A minibinder against the Legionella nuclease NucM

The binder covered a largely hydrophobic, helical face of NucM, a nuclease from Legionella. Alanines and valines lay among aromatic side chains there, bordered by loops and charged residues.

Target sequence: MKIDKASLRGEPPNTAKGVVARAYLFMDEHYDLSLSSSQKKLFIAWNKAFKPSSWEREWASQVAMIEGYENSYITQWQKKANG

Starting binder sequence: MAREALRVFEKHAGGDPVMRRKVRRLTELIEKIRSLAKSELAEFMDLFWDLFQFAGSDPEMSESELKTIVSFLMLLPGLIPESARDRDPAAAAQ

The predicted pose of the binder on its target:
């Protein structure tokens, strides 16, 4: 029958879920990762549930200065999570 | 910072042969990060996802270790080449 490997892996801590979700959504948008429908839904839900902390916003600012990319899922979180 | 993230993944893979193979493959992709093909970026992200879920479910995972992993993930866009970007039909079809 089906093998539920996702249930065997458990879940990462909430503190990392939002960060990972925003990074994957950004990468999928700009690099076409071909995320599955279920992964996209998961990351959209995590982004909405786990707003960026001050640490994530500050690191994202430093990354933007170094790399020249801004992750709008972090910097415009309110708009992206609600839109 | 990539090396630090790899150490965390390797530590938390423990003796799991599947996860250890994924760490080895991710290491190979990181070693060629500047020349990643589009399909290799997709593979990288799949490997990262599997390793993150496995490591993150470990009760021994510390907050510092989690920050190491996700800090590296946030830097990734500046490390990959333009050829791996969202020009997938052109990049893949050439």
């Amino acid at each position: 029958m089906k093998i539920d490997k996702a249930s065997l892996r458990g879940e990462p801590p909430n503190t990392a879920k939002g960060v990972v979700a925003r990074a994957y959504l950004f990468m999928d948008e700009h690099y076409d990762l071909s995320l599955s429908s279920s992964q996209k839904k998961l990351f959209i839900a995590w982004n909405k549930a786990f707003k960026p902390s001050s640490w994530e916003r500050e690191w994202a600012s430093q990354v933007a200065m170094i790399e020249g990319y801004e992750n709008s899922y972090i910097t415009q979180w309110q708009k992206k999570a609600n839109g | 910072m990539a090396r630090e993230a790899l150490r965390v993944f390797e530590k938390h893979a423990g003796g799991d042969p599947v996860m250890r193979r994924k760490v080895r493959r991710l290491t190979e992709l990181i070693e060629k990060i500047r020349s990643l093909a589009k399909s290799e970026l997709a593979e990288f992200m799949d490997l990262f996802w599997d390793l993150f879920q496995f490591a993150g479910s470990d009760p021994e995972m510390s907050e510092s270790e989690l920050k190491t992993i996700v800090s590296f993930l946030m830097l990734l866009p500046g490390l990959i080449p333009e050829s791996a970007r969202d020009r997938d039909p052109a990049a893949a079809a050439q």

The 94-residue binder engaged mainly through helix 3, along target Val20 and Tyr24, and helix 4, which reached target Trp55 and Trp59. All structures and outcomes here came from computational prediction, not measurement.

Engineered into the starting design, M45D/L76A/L79R loosened predicted binding severely. Binder Met45 and Leu76 had both rested on target Met27, with Met45 also covering Tyr24 and Leu33. The variant could not be placed reliably, so I can only infer that added charge and lost hydrophobic bulk suited this patch poorly.

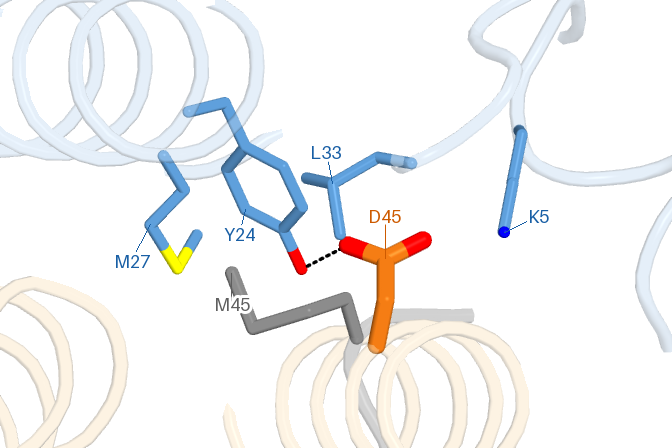
M45D near target Tyr24, Met27 and Leu33, with the old side chain gray, the new one orange and target residues blue. Here and below, any dashes link polar atoms that lie close in one sampled model; the text follows the consensus of the predictions, so the two can differ.

As I read the prediction, W49F/V70L/E82R was a gain for binding, and it became the best design so far. Binder Phe49 gave up target Leu42 but kept Val20, Tyr24, Phe43 and Trp46. The longer Leu70 added target Ala16 to Val19 and Trp55, while Arg82 found no stable partner. Either hydrophobic change may have improved the fit.

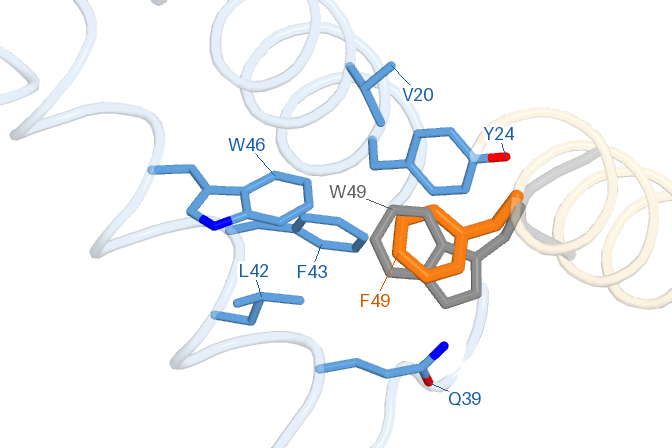
W49F among target Val20, Tyr24, Leu42, Phe43 and Trp46.

When the binder took on F49W/G56I/R87T, the result was a predicted loss of binding. Trp49 regained target Leu42 and Ile56 met target Pro12, but binder Phe54 and Ser57 lost their hydrogen bonds to target Arg9. A branched residue replacing glycine may have disturbed the end of helix 3.

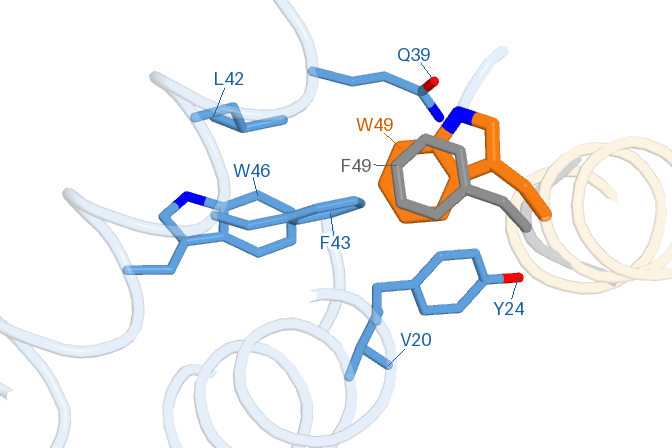
F49W among target Val20, Tyr24, Leu42, Phe43 and Trp46.

Modelling of L41F/L73M/P77L indicated impaired binding. Binder Phe41 kept leucine's partners, while Met73 traded target Tyr24 for Val19. Leu77 reached target Ala23 but lost Phe26, Tyr69 and a backbone hydrogen bond to Tyr31. Neighboring contacts shifted too, suggesting that helix 4 had settled differently.

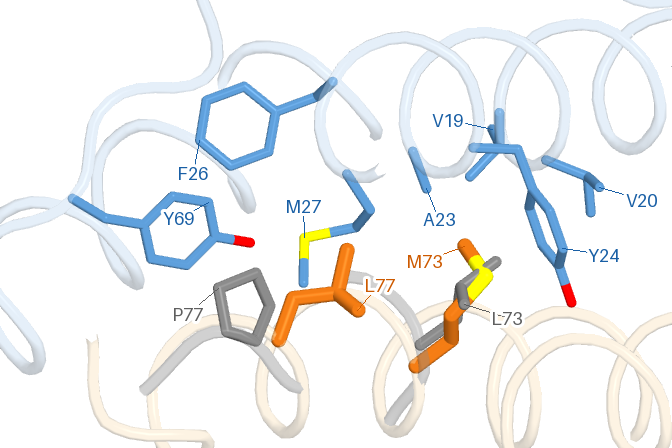
P77L and L73M near target Val19, Ala23, Tyr24, Phe26 and Met27.

Introduced into the best design so far, D46S/Q53M/G56A left predicted binding about the same and was not kept. In helix 3, Met53 lay against target Pro12 and Trp46, and Ala56 against Pro12. Contacts lost elsewhere, with target Gly10, Tyr24 and Met27, may have offset this.

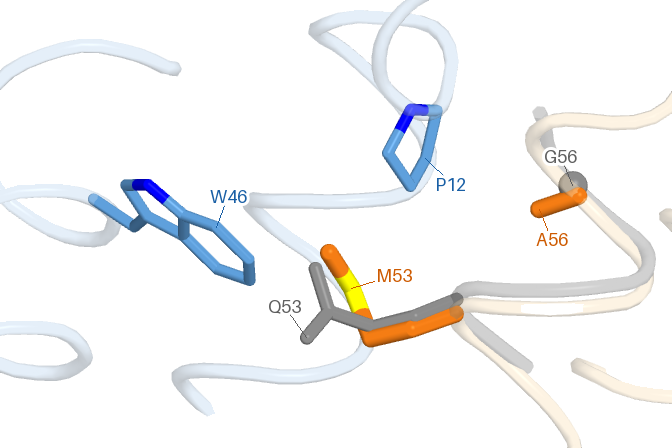
G56A and Q53M beside target Pro12 and Trp46.

I read L41A/F52Y/L70V as a loss for predicted binding. Binder Leu41 had spanned target Met27, Tyr31 and Leu33, whereas alanine only grazed Leu33. Val70 fell short of target Ala16, while Tyr52 kept phenylalanine's partners, so the two shortened side chains seemed the likelier cause.

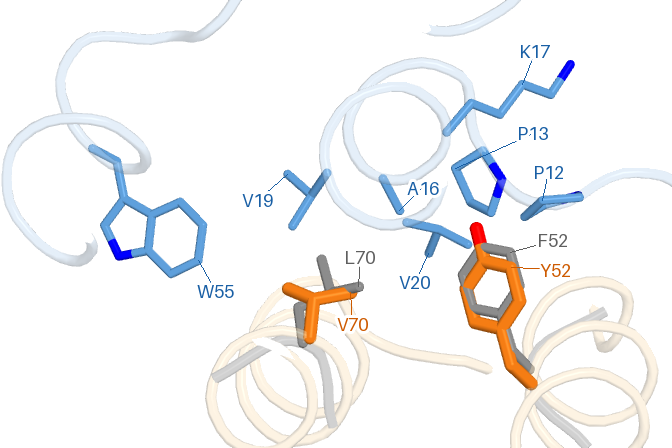
F52Y and L70V near target Pro12, Ala16, Val19, Val20 and Trp55.

With A42D/Q53M/F54Y, the computed result was improved binding, and all three were carried forward. Binder Asp42 hydrogen-bonded to the backbone and side chain of target Ser34, where alanine had merely brushed Leu33, and binder Lys38 gained a bond to the target's Asp32 backbone. Met53 again covered target Pro12 and Trp46, and Tyr54 kept the contact with target Arg9. The new hydrogen bonds plausibly helped, though no change was tested alone.

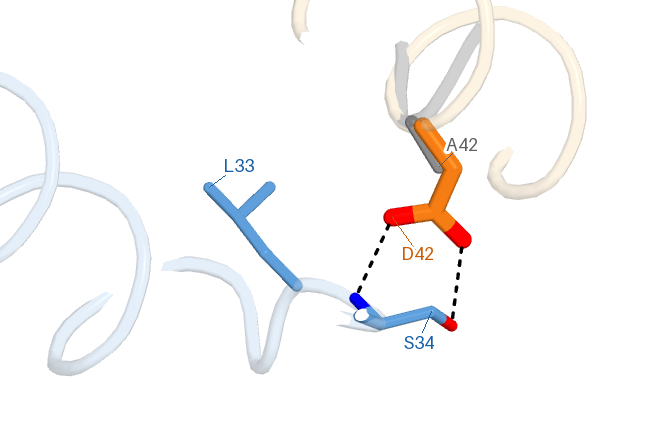
A42D beside target Leu33 and Ser34.

The prediction for G56A/M61A/E63D was essentially unaltered binding, and the variant was set aside. Binder Ala56 added contact with target Pro12, but contacts with target Glu11 and Ala16 slipped elsewhere. Binder positions 61 and 63 had no lasting partner before or after.

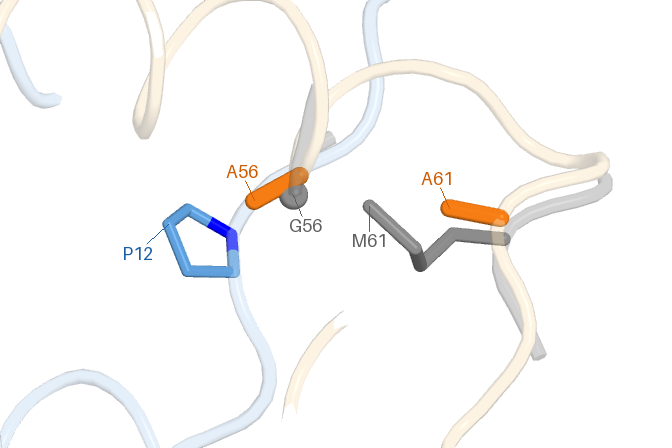
G56A and M61A, with target Pro12.

Built into the best design so far, F52L/S71T/P77N weakened predicted binding. Binder Phe52 had bridged target Pro12, Ala16 and Val20, and leucine retained only Val20. Thr71 added target Trp55 and Asn77 a hydrogen bond to target Tyr69, apparently without making up for the missing ring.

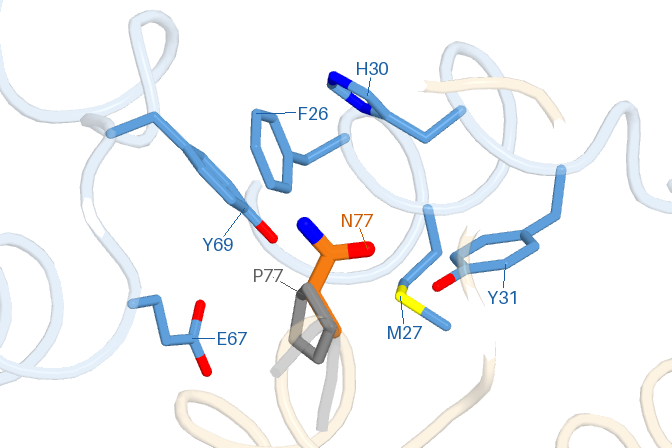
P77N near target Phe26, Met27, Tyr31 and Tyr69.

To my eye, F52K/D58N/R82Y was a loss for modelled binding. Binder Lys52 only skimmed the nonpolar patch that phenylalanine had covered, probably a poor home for a charge. Asn58 let go of target Arg9 and Tyr82 of target Tyr31, so all three changes could have contributed.

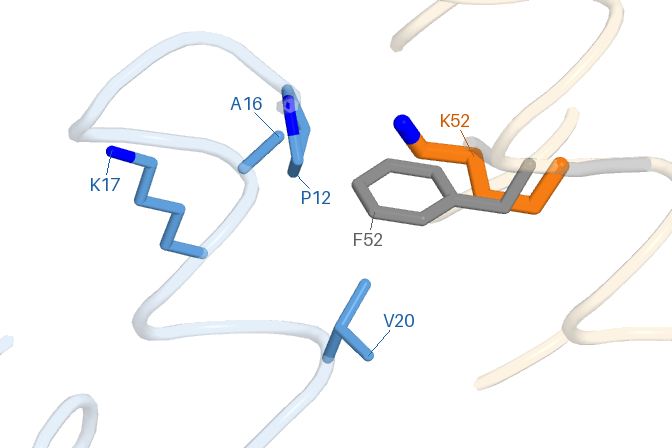
F52K near target Pro12, Ala16, Lys17 and Val20.

Giving the binder F52P/P59R/L75K produced a large predicted loss of binding. Pro52 held none of phenylalanine's contacts and may have distorted helix 3, since proline lacks the amide hydrogen a helix uses. Lys75 formed a salt bridge with target Glu67 but left Val63. Binder position 59 stayed off the interface.

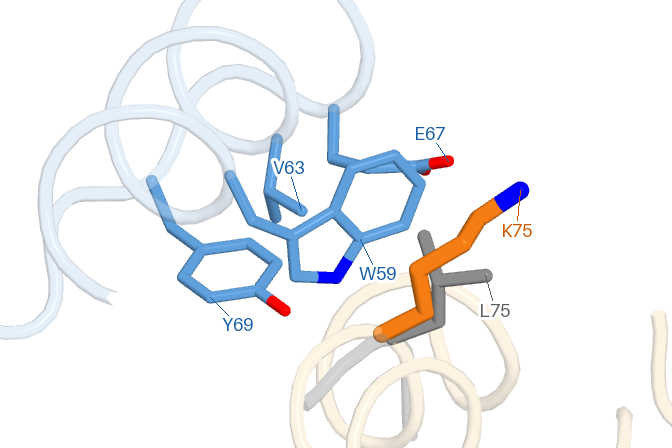
L75K near target Trp59, Val63 and Glu67.

For F52M/L70M/L73F, the model returned greatly impaired binding. Binder Met70 kept leucine's partners, but Met52 lost target Pro12 and Ala16. Both Phe73 and the unchanged binder Phe49 came off target Val20, as though the larger ring at 73 had wedged the central surfaces apart.

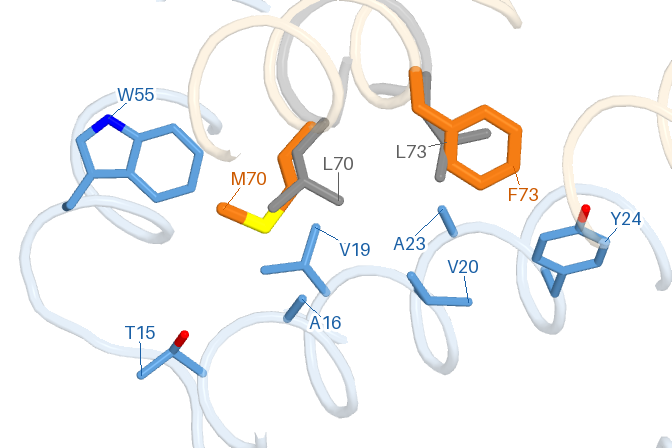
L70M and L73F near target Ala16, Val19, Val20, Ala23, Tyr24 and Trp55.

Added to the best design so far, D46S/L79I/A91E tightened predicted binding, and the variant took its place. The contacts did not explain why. Binder Ser46 lost a glancing contact with target Gln39, Ile79 remained at the fringe of target Glu67, and Glu91 had no consistent partner.

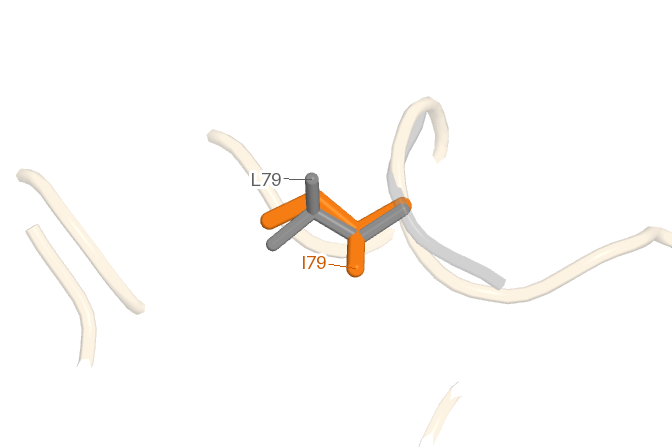
L79I, with no target residue close enough to draw.

The way I saw it, K38M/Y54F/L75E was a predicted loss for binding. Binder Met38 could not make lysine's hydrogen bonds to target Asp32 and Ser34, and Phe54 disengaged from target Arg9. Glu75 left target Val63 and brought a negative charge close to target Glu67, which presumably repelled it.

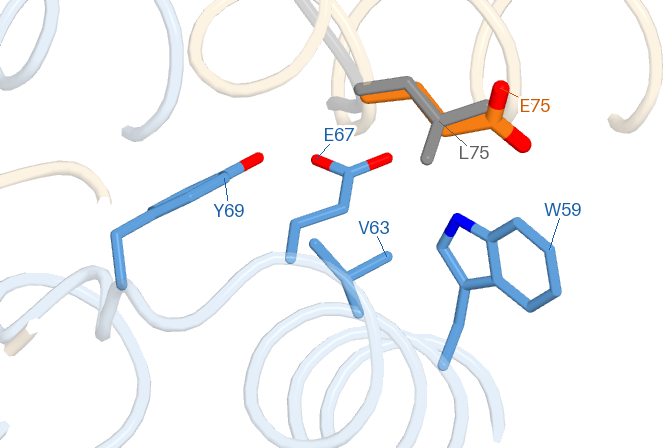
L75E near target Trp59, Val63 and Glu67.

Once the binder carried M53Q/L73A/R82Q, its expected binding fell. Leu73 had covered target Val20, Ala23 and Tyr24, whereas alanine scarcely reached Ala23, probably leaving a gap. Gln53 drew back from target Pro12 and Trp46, and Gln82 lost arginine's hydrogen bond to the target's His30 backbone.

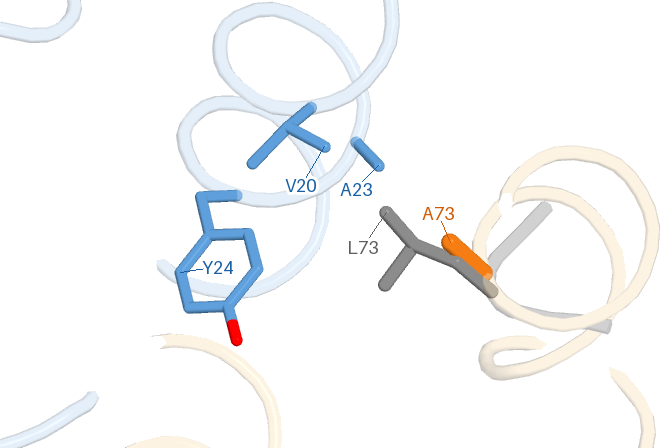
L73A beside target Val20, Ala23 and Tyr24.

The calculation for F49Y/F52L/M74Y pointed to impaired binding. Binder Tyr49 lost target Trp46, and Leu52 again held only target Val20. Tyr74 found new partners, including a hydrogen bond to target Glu56, but surrendered Trp55 and Ala60. The added polar contacts seemingly did not repay the lost packing.

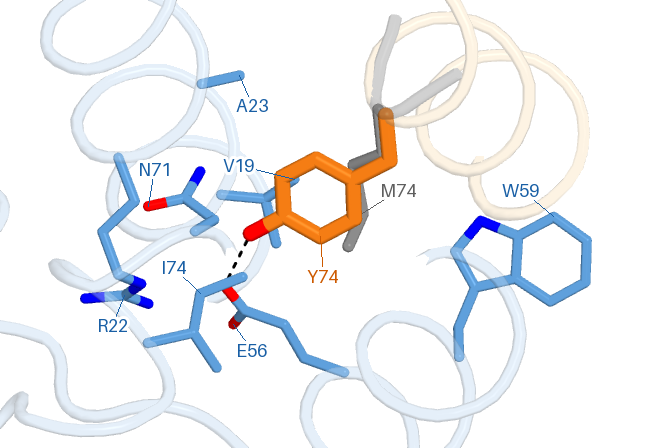
M74Y among target Val19, Ala23, Glu56, Trp59 and Ile74.

Engineered into the best design so far, F48Y/K67F/L75H loosened predicted binding. Binder Tyr48 sat more fully on target Tyr24, and Phe67 stayed on target Trp55. His75 hydrogen-bonded to target Glu67 but left Trp59. Binder Leu70 also lost target Trp55, and Ser71 its hydrogen bond to target Trp59, suggesting a less well seated helix 4.

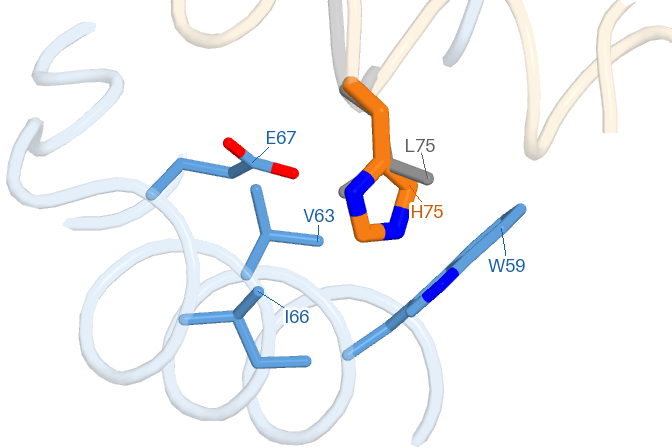
L75H near target Trp59, Val63 and Glu67.

The best design overall combined W49F/V70L/E82R, A42D/Q53M/F54Y and D46S/L79I/A91E. Its interface was modelled confidently, and its predicted binding was far better than that of the starting design.

Final binder sequence: MAREALRVFEKHAGGDPVMRRKVRRLTELIEKIRSLAKSELDEFMSLFFDLFMYAGSDPEMSESELKTILSFLMLLPGIIPRSARDRDPAEAAQ

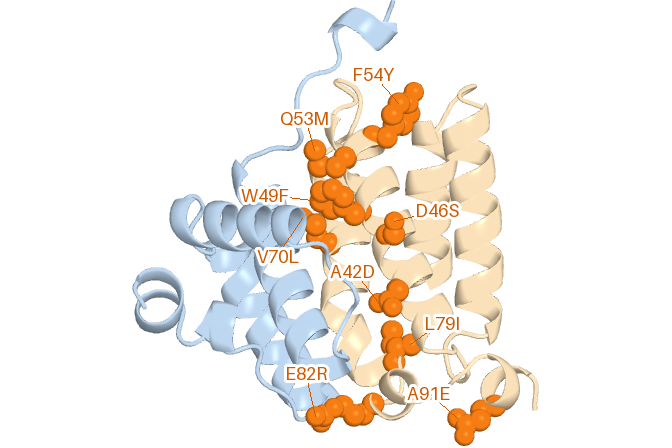
The final complex, with the target pale blue, the binder pale orange and side chains that differ from the start as orange spheres.

On this face of NucM, the predictions favored a closely fitted hydrophobic center. From binder helix 3, that meant Phe49 against target Val20, Tyr24, Phe43 and Trp46, and Phe52 across target Pro12, Ala16 and Val20, flanked by binder Leu41, Met45 and Met53. From helix 4, it meant leucines at 70, 73 and 75 plus Met74, covering the target from Ala16 and Tyr24 across to Trp55, Trp59 and Val63, with binder Leu76 and Pro77 over target Met27. Polar side chains suited the rim, where binder Lys38 and Asp42 bonded to the target loop around Ser34, Ser57 to target Arg9, and Arg82 and Arg85 to target His30.

Because the changes came in groups, lessons about single positions remained inferences. Still, the predictions went against every variant that replaced binder Phe52, Leu73 or Pro77, put a polar or charged residue at 75, or shortened the hydrophobic side chains at 41, 45, 70 or 76. They favored adding hydrogen bonds at the edge while leaving the central packing intact.